User: The target is a type II toxin-antitoxin system HigB family toxin from Hyphomicrobiales.

Target sequence: MIVIDRRVLQEFVDSLDEMGVQLAASSALSAWMEEVGRASWTSIGEVKSLYPTARTLSGEHIVFNILGTDYCLDVKVDFEKGIVWTKWIGTPDEHNRTYGTGN

Starting minibinder: SRAAARAILRRAIRRVEQGGPGYARLAVMFERLREGAKAAKEIAARLGPEDKRVFDLILDFMTEEDTKRLSRIRSPGELLRFMHSFFKRALARL

Modelled complex:
């Protein structure tokens, strides 16, 4: 896969107030991008097998956990071209307010 | 750094405006990215250090909408206008 629209990730890291928190988030996102960059996903079913805690939203969105449950990374995937767009990252509470009804 | 990224984007805009080999190398990056992940990785492995930095910024700022627009381009003139607009928009967002 190739990860694009990555500016969202840098803006998120830059928004964090503490250097230790910034380094942890940056490290985890870099590790995620490296892992995805080596992968050749063919379906949502394959992604969920590799990432059991990943969730699918309505439409084409897949949500990954970053740093355990500290952050949600929301992406969109083109399986044919092997493209992953980073759409949003933030806390689970922020994500639930956008897409959920119970938080 | 933000200052380094800004300088790279300004140079890319000048390369598009000037044409020639500097323009042509940028055009190949977008053409291979349009083809998909395999083609994009193949070109990335061949890029010199300066062009690798430009390609990373392309990946940072390329939106889903930009990807769709790129896929509809049919002529060199359209590609030139897209690339020029893209680098200007990326610079403005930085």

All structures and binding outcomes here are computed, not measured.

Do the binder replacements Leu59Lys and Phe61His cost us any predicted binding?

Advisor: Yes, predicted binding drops sharply. Binder Leu59, in helix 4, lies against target Ile2, Ile4 and Arg6. Lysine keeps those contacts but brings a positive charge close to Arg6, a likely source of repulsion. His61 meets target Arg7 as the phenylalanine does. The starting design stays.

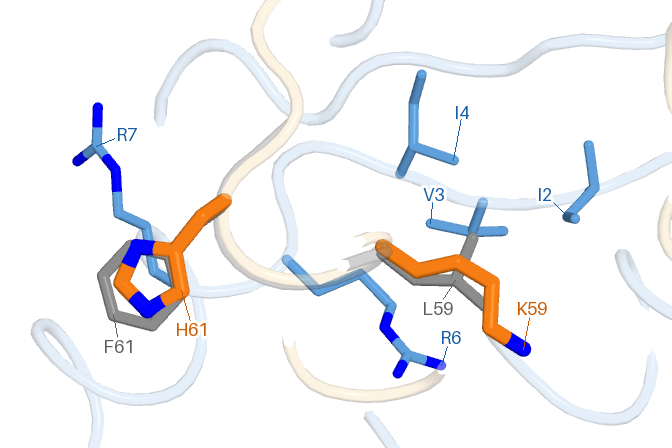
Leu59Lys and Phe61His near target Ile2, Ile4, Arg6 and Arg7, with old side chains gray, new ones orange and target residues blue. Only one of the repeated predictions is pictured each time, with dashes for its possible hydrogen bonds; the text counts only contacts that most of the models share.

User: Determine whether predicted binding rises after Arg34Gly and Ala40Leu.

Advisor: No, it falls steeply. Gly34 gains a backbone hydrogen bond to target Lys81, and Leu40 presses against target Ile2, which alanine only grazes. However, binder Lys41 loses its hydrogen bond to the backbone of target Met1. The larger leucine may disturb this patch, or glycine may loosen helix 2.

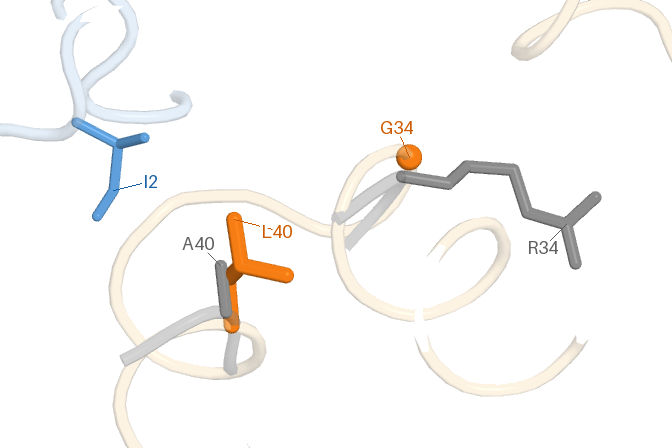
Arg34Gly and Ala40Leu, shown with target Ile2.

User: Would Glu35Ile and Leu59Asp help or hurt the modelled interaction?

Advisor: They hurt it badly. Position 35 only brushes target Lys81 either way. Asp59 keeps the backbone hydrogen bond to target Asp5 and the contact with Ile4, but loses Ile2 and Arg6. A short, charged side chain is probably a poor cover for these hydrophobic isoleucines.

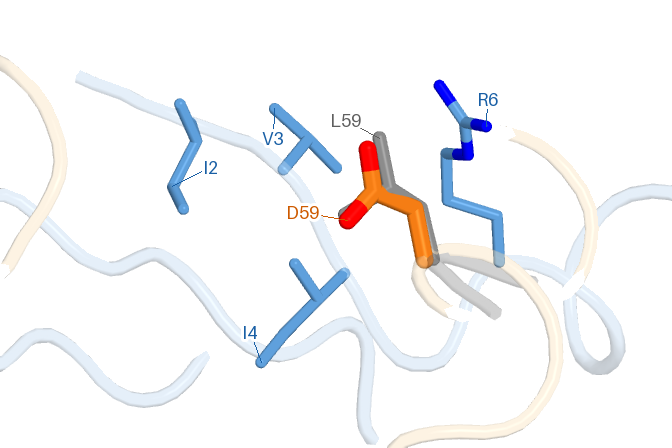
Leu59Asp beside target Ile2, Val3, Ile4 and Arg6.

User: True or false: Met62Trp and Arg93Trp would boost predicted affinity.

Advisor: False; predicted affinity goes far down. Trp62, in the loop after helix 4, keeps methionine's contacts with target Ile4 and Asp5, while Trp93 settles against target Arg7 and Glu11. But binder Thr63 loses touch with target Asp5, and binder Thr67 loses its hydrogen bond to target Trp85. The added bulk may displace the loop.

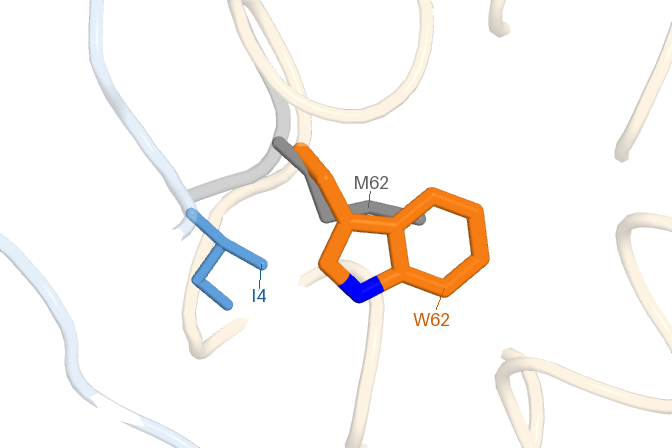
Met62Trp next to target Ile4.

User: Is there a predicted cost to Asp60Ser, Met62Phe and Glu64Leu?

Advisor: Yes, some binding is expected to be lost. Ser60 gives up the salt bridge to target Arg6. Leu64, in helix 5, still touches target Trp85 but cannot replace glutamate's salt bridges to target Lys76 and Lys87. Phe62 keeps methionine's contacts, so the missing negative charges are the likelier cause.

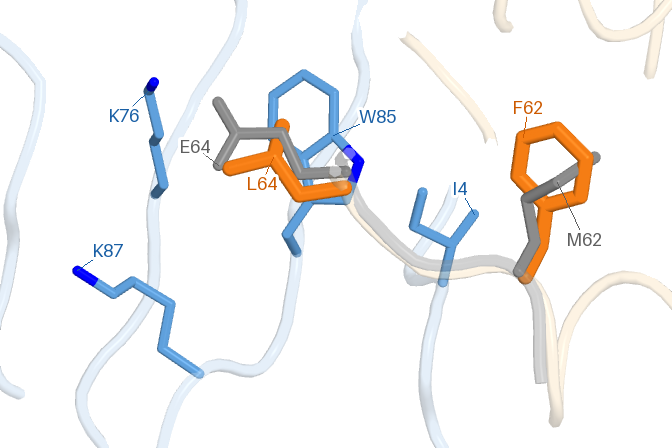
Glu64Leu and Met62Phe with target Ile4, Lys76, Trp85 and Lys87.

User: Determine whether Leu80Arg and Met83Ala raise predicted binding.

Advisor: Yes, it rises, and this becomes the best design so far, carrying both replacements forward. Both positions are in helix 6, and neither makes lasting contact with the target before or after. Binder Lys68 no longer sits near the like charge of target Lys76, but the contacts offer no firm explanation.

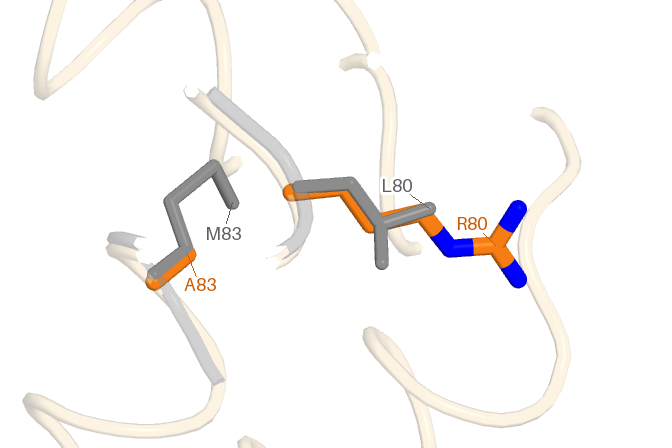
Leu80Arg and Met83Ala, with no target residue close enough to draw.

User: Would Leu59Ala and Glu64Arg be expected to help or hurt?

Advisor: Hurt, and heavily, compared with the new best design. Ala59 keeps its backbone hydrogen bond but is too small to reach target Ile2, Ile4 and Arg6. Arg64 trades the salt bridges to target Lys76 and Lys87 for a like charge beside Lys76, and leaves target Trp85. Either replacement could account for the drop.

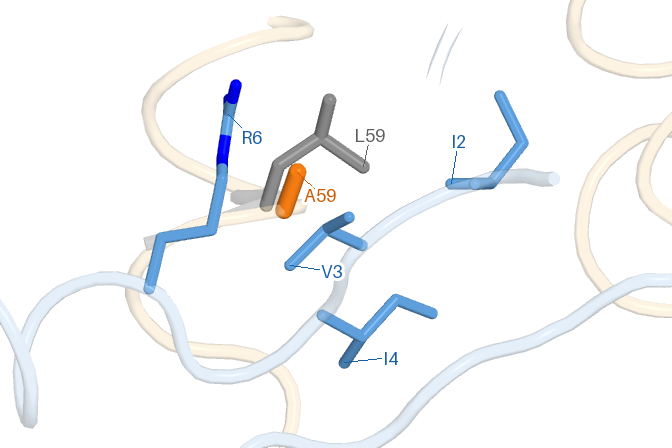
Leu59Ala facing target Ile2, Val3, Ile4 and Arg6.

User: True or false: Glu35Gln and Glu64Asp would increase modelled affinity.

Advisor: False; modelled affinity goes down. Gln35 stays at the fringe of target Lys81. Asp64 retains the salt bridges to target Lys76 and Lys87 and the contact with Trp85, although binder Lys68 is again near Lys76. Glutamate's extra length may give better geometry, but the largely unchanged contacts leave that uncertain.

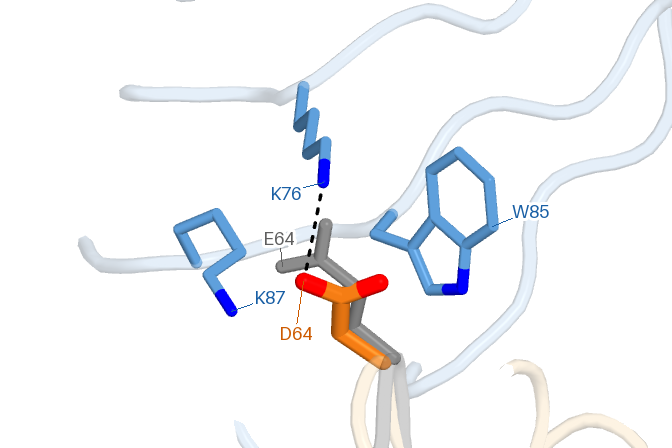
Glu64Asp among target Lys76, Trp85 and Lys87.

User: Do Phe61Tyr, Arg93Ala and Leu94Ile cost anything in predicted binding?

Advisor: No, predicted binding holds about level, so the best design so far is unchanged. Tyr61 rests against target Arg7 as phenylalanine does, and Ile94 loses only a glancing contact with it. Ala93 gives up the salt bridges that Arg93 makes in the current design to target Asp5 and Glu11, which suggests they are dispensable.

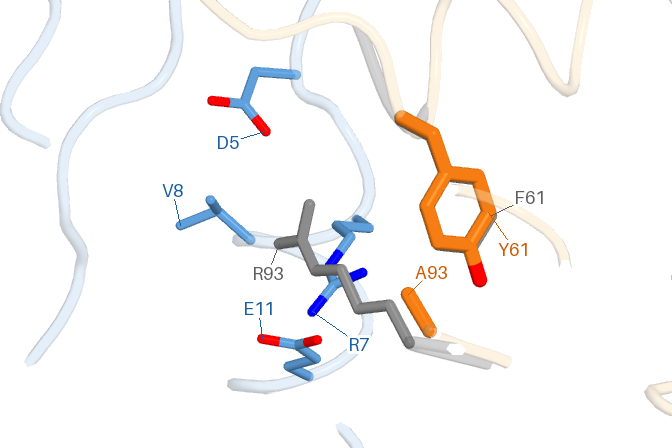
Arg93Ala and Phe61Tyr near target Asp5, Arg7, Val8 and Glu11.

User: Determine whether computed binding rises with Leu33Ile, Asp56Glu and Asp60Asn.

Advisor: No, it falls. Position 33 still just skims target Ile83. Glu56 keeps the salt bridge to target Arg6 but loses a backbone hydrogen bond to it. Asn60 lies against target Arg6 and Arg7 with its backbone bonds intact, yet has no charge for a salt bridge. As with Ser60, neutralizing this position may be the cost.

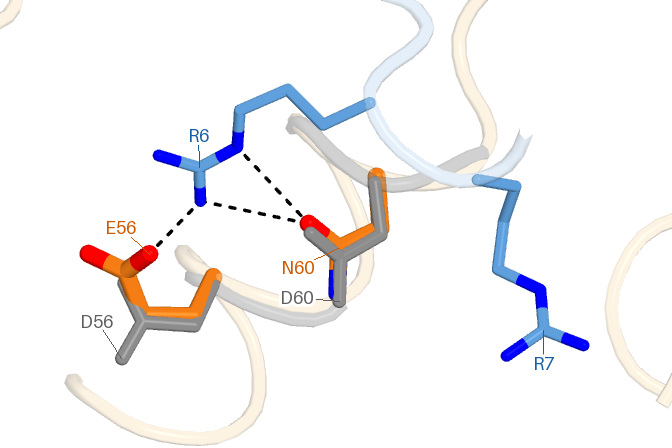
Asp60Asn and Asp56Glu beside target Arg6 and Arg7.

User: Do the predictions have Glu35Ser, Ala37Val and Thr63Arg helping or hurting?

Advisor: Hurting, by a wide margin. Binder Ala37, in helix 3, nestles against target Met1, Ile2 and Gly82. Valine adds contact with target Lys81, but Ser35 loses touch with that lysine, and binder Arg34 loses the backbone hydrogen bond it now makes there. Arg63 meets target Asp5 as threonine does, without forming a salt bridge. The pocket around position 37 may be too tight for valine.

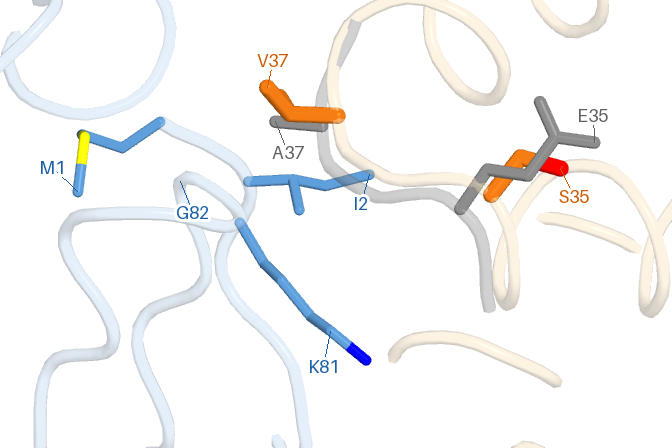
Ala37Val and Glu35Ser with target Met1, Ile2, Lys81 and Gly82.

User: True or false: Asp60Ala, Phe61His and Leu94Ile would boost predicted affinity.

Advisor: False; predicted affinity drops a long way. Ala60 keeps its backbone bonds to target Arg6 and Arg7 but loses the salt bridge to Arg6. His61 still touches Arg7, while Ile94 moves off it. Ile94 also appears in the round that comes out level, so suspicion falls more on the lost charge and the histidine.

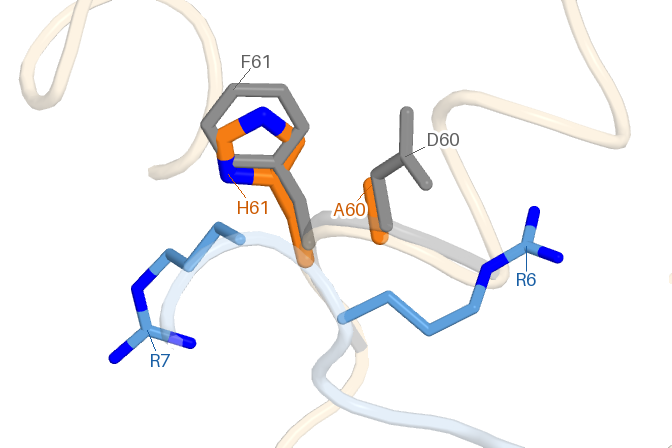
Asp60Ala and Phe61His next to target Arg6 and Arg7.

User: Would Leu59Lys, Thr63Met and Leu94Phe cost us modelled binding?

Advisor: Yes, a great deal of it. Lys59 again puts a positive charge by target Arg6. Met63 only grazes target Asp5, where threonine sits snugly, and Phe94 makes no lasting contact. Binder Arg93 also loses both salt bridges. A second large drop with Lys59 suggests that this site prefers an uncharged side chain.

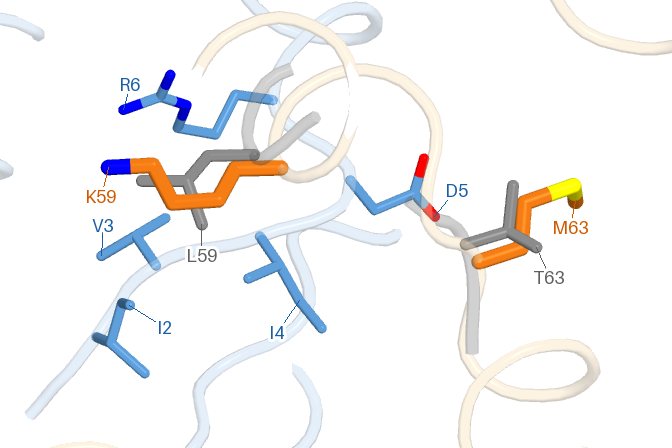
Leu59Lys and Thr63Met along target Ile2, Val3, Ile4, Asp5 and Arg6.

User: Determine whether Leu33Phe and Gly36Tyr lift predicted binding.

Advisor: No, it falls sharply. Both rings find new partners, Phe33 with target Ile4 and Tyr36 with target Lys81. Meanwhile, binder Ala37 shifts from target Met1 and Gly82 toward Ile83, and binder Arg34 loses its bond to Lys81. The added bulk seems to push the turn between helices 2 and 3 out of place.

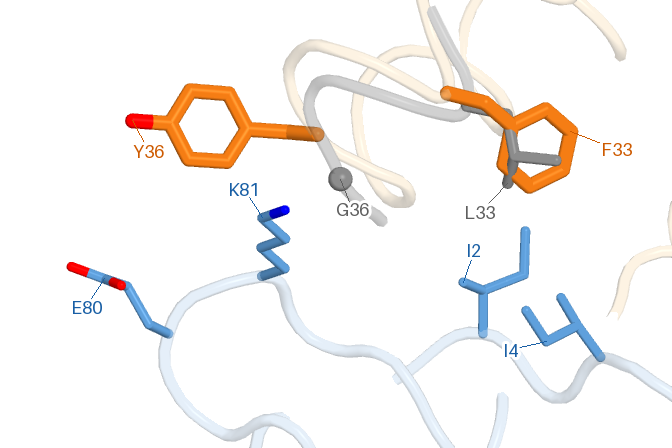
Leu33Phe and Gly36Tyr near target Ile2, Ile4, Glu80 and Lys81.

User: Would Leu59Gln, Asp60His and Met62Lys help or hurt in the predictions?

Advisor: They hurt severely, and the binder cannot be placed reliably on the target, so its new contacts are unknown. The original three residues form backbone hydrogen bonds with target Asp5, Arg6 and Arg7. Removing two hydrophobic side chains from target Ile4 along with the salt bridge to Arg6 plausibly undoes this anchor.

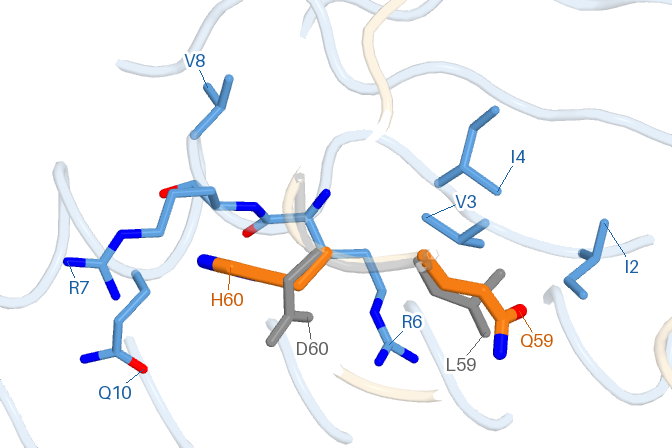
Leu59Gln and Asp60His laid onto the earlier design's pose, near target Ile2, Ile4, Arg6 and Arg7.

User: True or false: Ala37Gln, Lys41Phe and Arg93Tyr would raise computed affinity.

Advisor: False; computed affinity is far lower. Gln37 gains hydrogen bonds to the backbone of target Met1 and Ala39 but leaves Ile2. Phe41 touches target Ile2, yet cannot make lysine's hydrogen bonds to the backbone of target Met1 and Gly37. Tyr93 swaps salt bridges for a hydrogen bond to target Glu11. The new contacts apparently do not repay the disruption around helix 3.

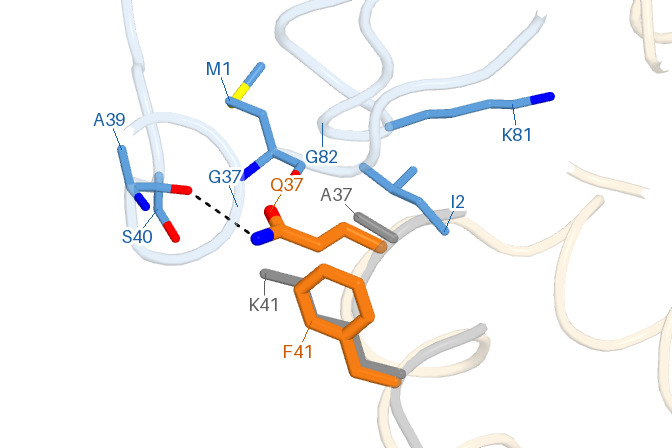
Ala37Gln and Lys41Phe with target Met1, Ile2, Gly37, Ala39, Lys81 and Gly82.

User: Do Leu33Asn and Asp60Tyr carry a predicted cost?

Advisor: Yes, a large one. Asn33 trades a faint contact with target Ile83 for one with Ile2. Tyr60 spreads over target Arg6, Arg7 and Gln10 but forfeits the salt bridge, and binder Arg34 and Asp56 each lose a backbone hydrogen bond. Extra surface seems a poor substitute for the charge at position 60, though Asn33 may share the blame.

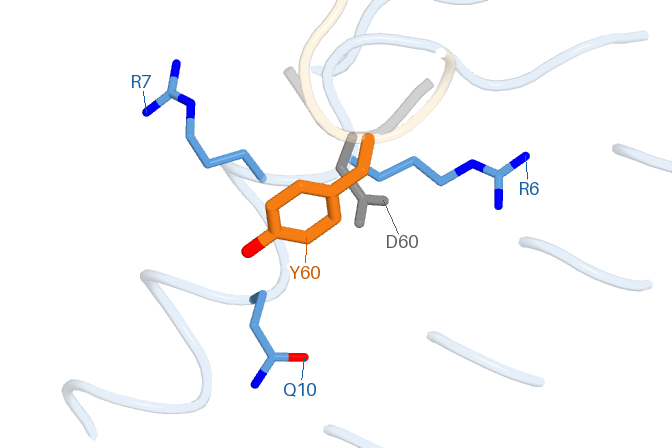
Asp60Tyr against target Arg6, Arg7 and Gln10.

User: Determine whether predicted binding rises after Ala24Arg, Asp56Glu and Ile73Val.

Advisor: Yes, it rises, and all three are kept in the best design so far. Arg24, in helix 2, and Val73, in a loop, lie away from the target, like the residues they replace. Glu56 preserves both the salt bridge and the backbone hydrogen bond to target Arg6, so the contacts do not explain the gain. Its presence here suggests that Glu56 is not what drives the earlier decline alongside Ile33 and Asn60.

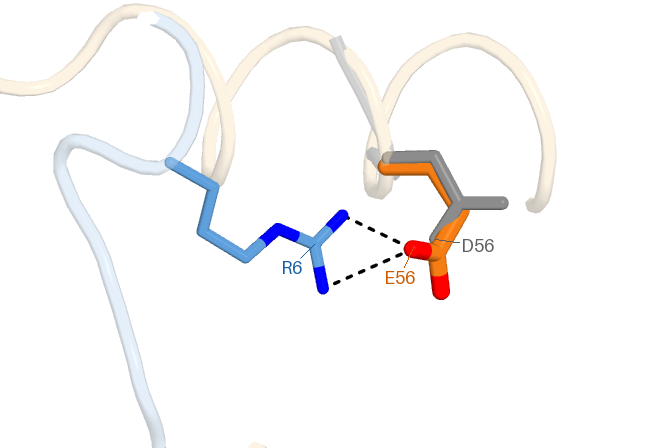
Asp56Glu beside target Arg6.

User: Which design is best overall?

Advisor: The one carrying Ala24Arg, Asp56Glu, Ile73Val, Leu80Arg and Met83Ala. It is predicted to bind far better than the start, with a confidently modelled interface.

Final sequence: SRAAARAILRRAIRRVEQGGPGYRRLAVMFERLREGAKAAKEIAARLGPEDKRVFELILDFMTEEDTKRLSRVRSPGELRRFAHSFFKRALARL

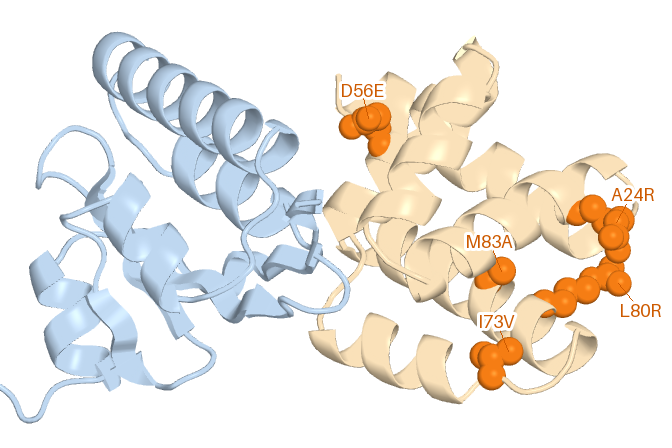
The final complex, with the target pale blue, the binder pale orange and side chains that differ from the start as orange spheres.

User: What does this target want from a binder?

Advisor: The predictions favor a binder whose residues 59 to 62 hydrogen-bond through the backbone to target Asp5, Arg6 and Arg7, with hydrophobic Leu59 and Met62 covering target Ile4. They favor acidic side chains at binder positions 56 and 60 for target Arg6, and phenylalanine or tyrosine at 61 for target Arg7. Binder Glu64 suits target Lys76 and Lys87, with Thr67 bonding to target Trp85. At the other patch, they favor a small Ala37 against target Met1, Ile2 and Gly82, and Lys41 reaching the target's backbone.

They disfavor charged, polar or tiny residues at binder position 59, loss of the negative charge at 60 or 64, and extra bulk at 33, 36, 37, 40 or 62. Every round combines replacements, so these single-position preferences are inferences. Both predicted gains leave the core contacts intact and mostly alter residues away from the target.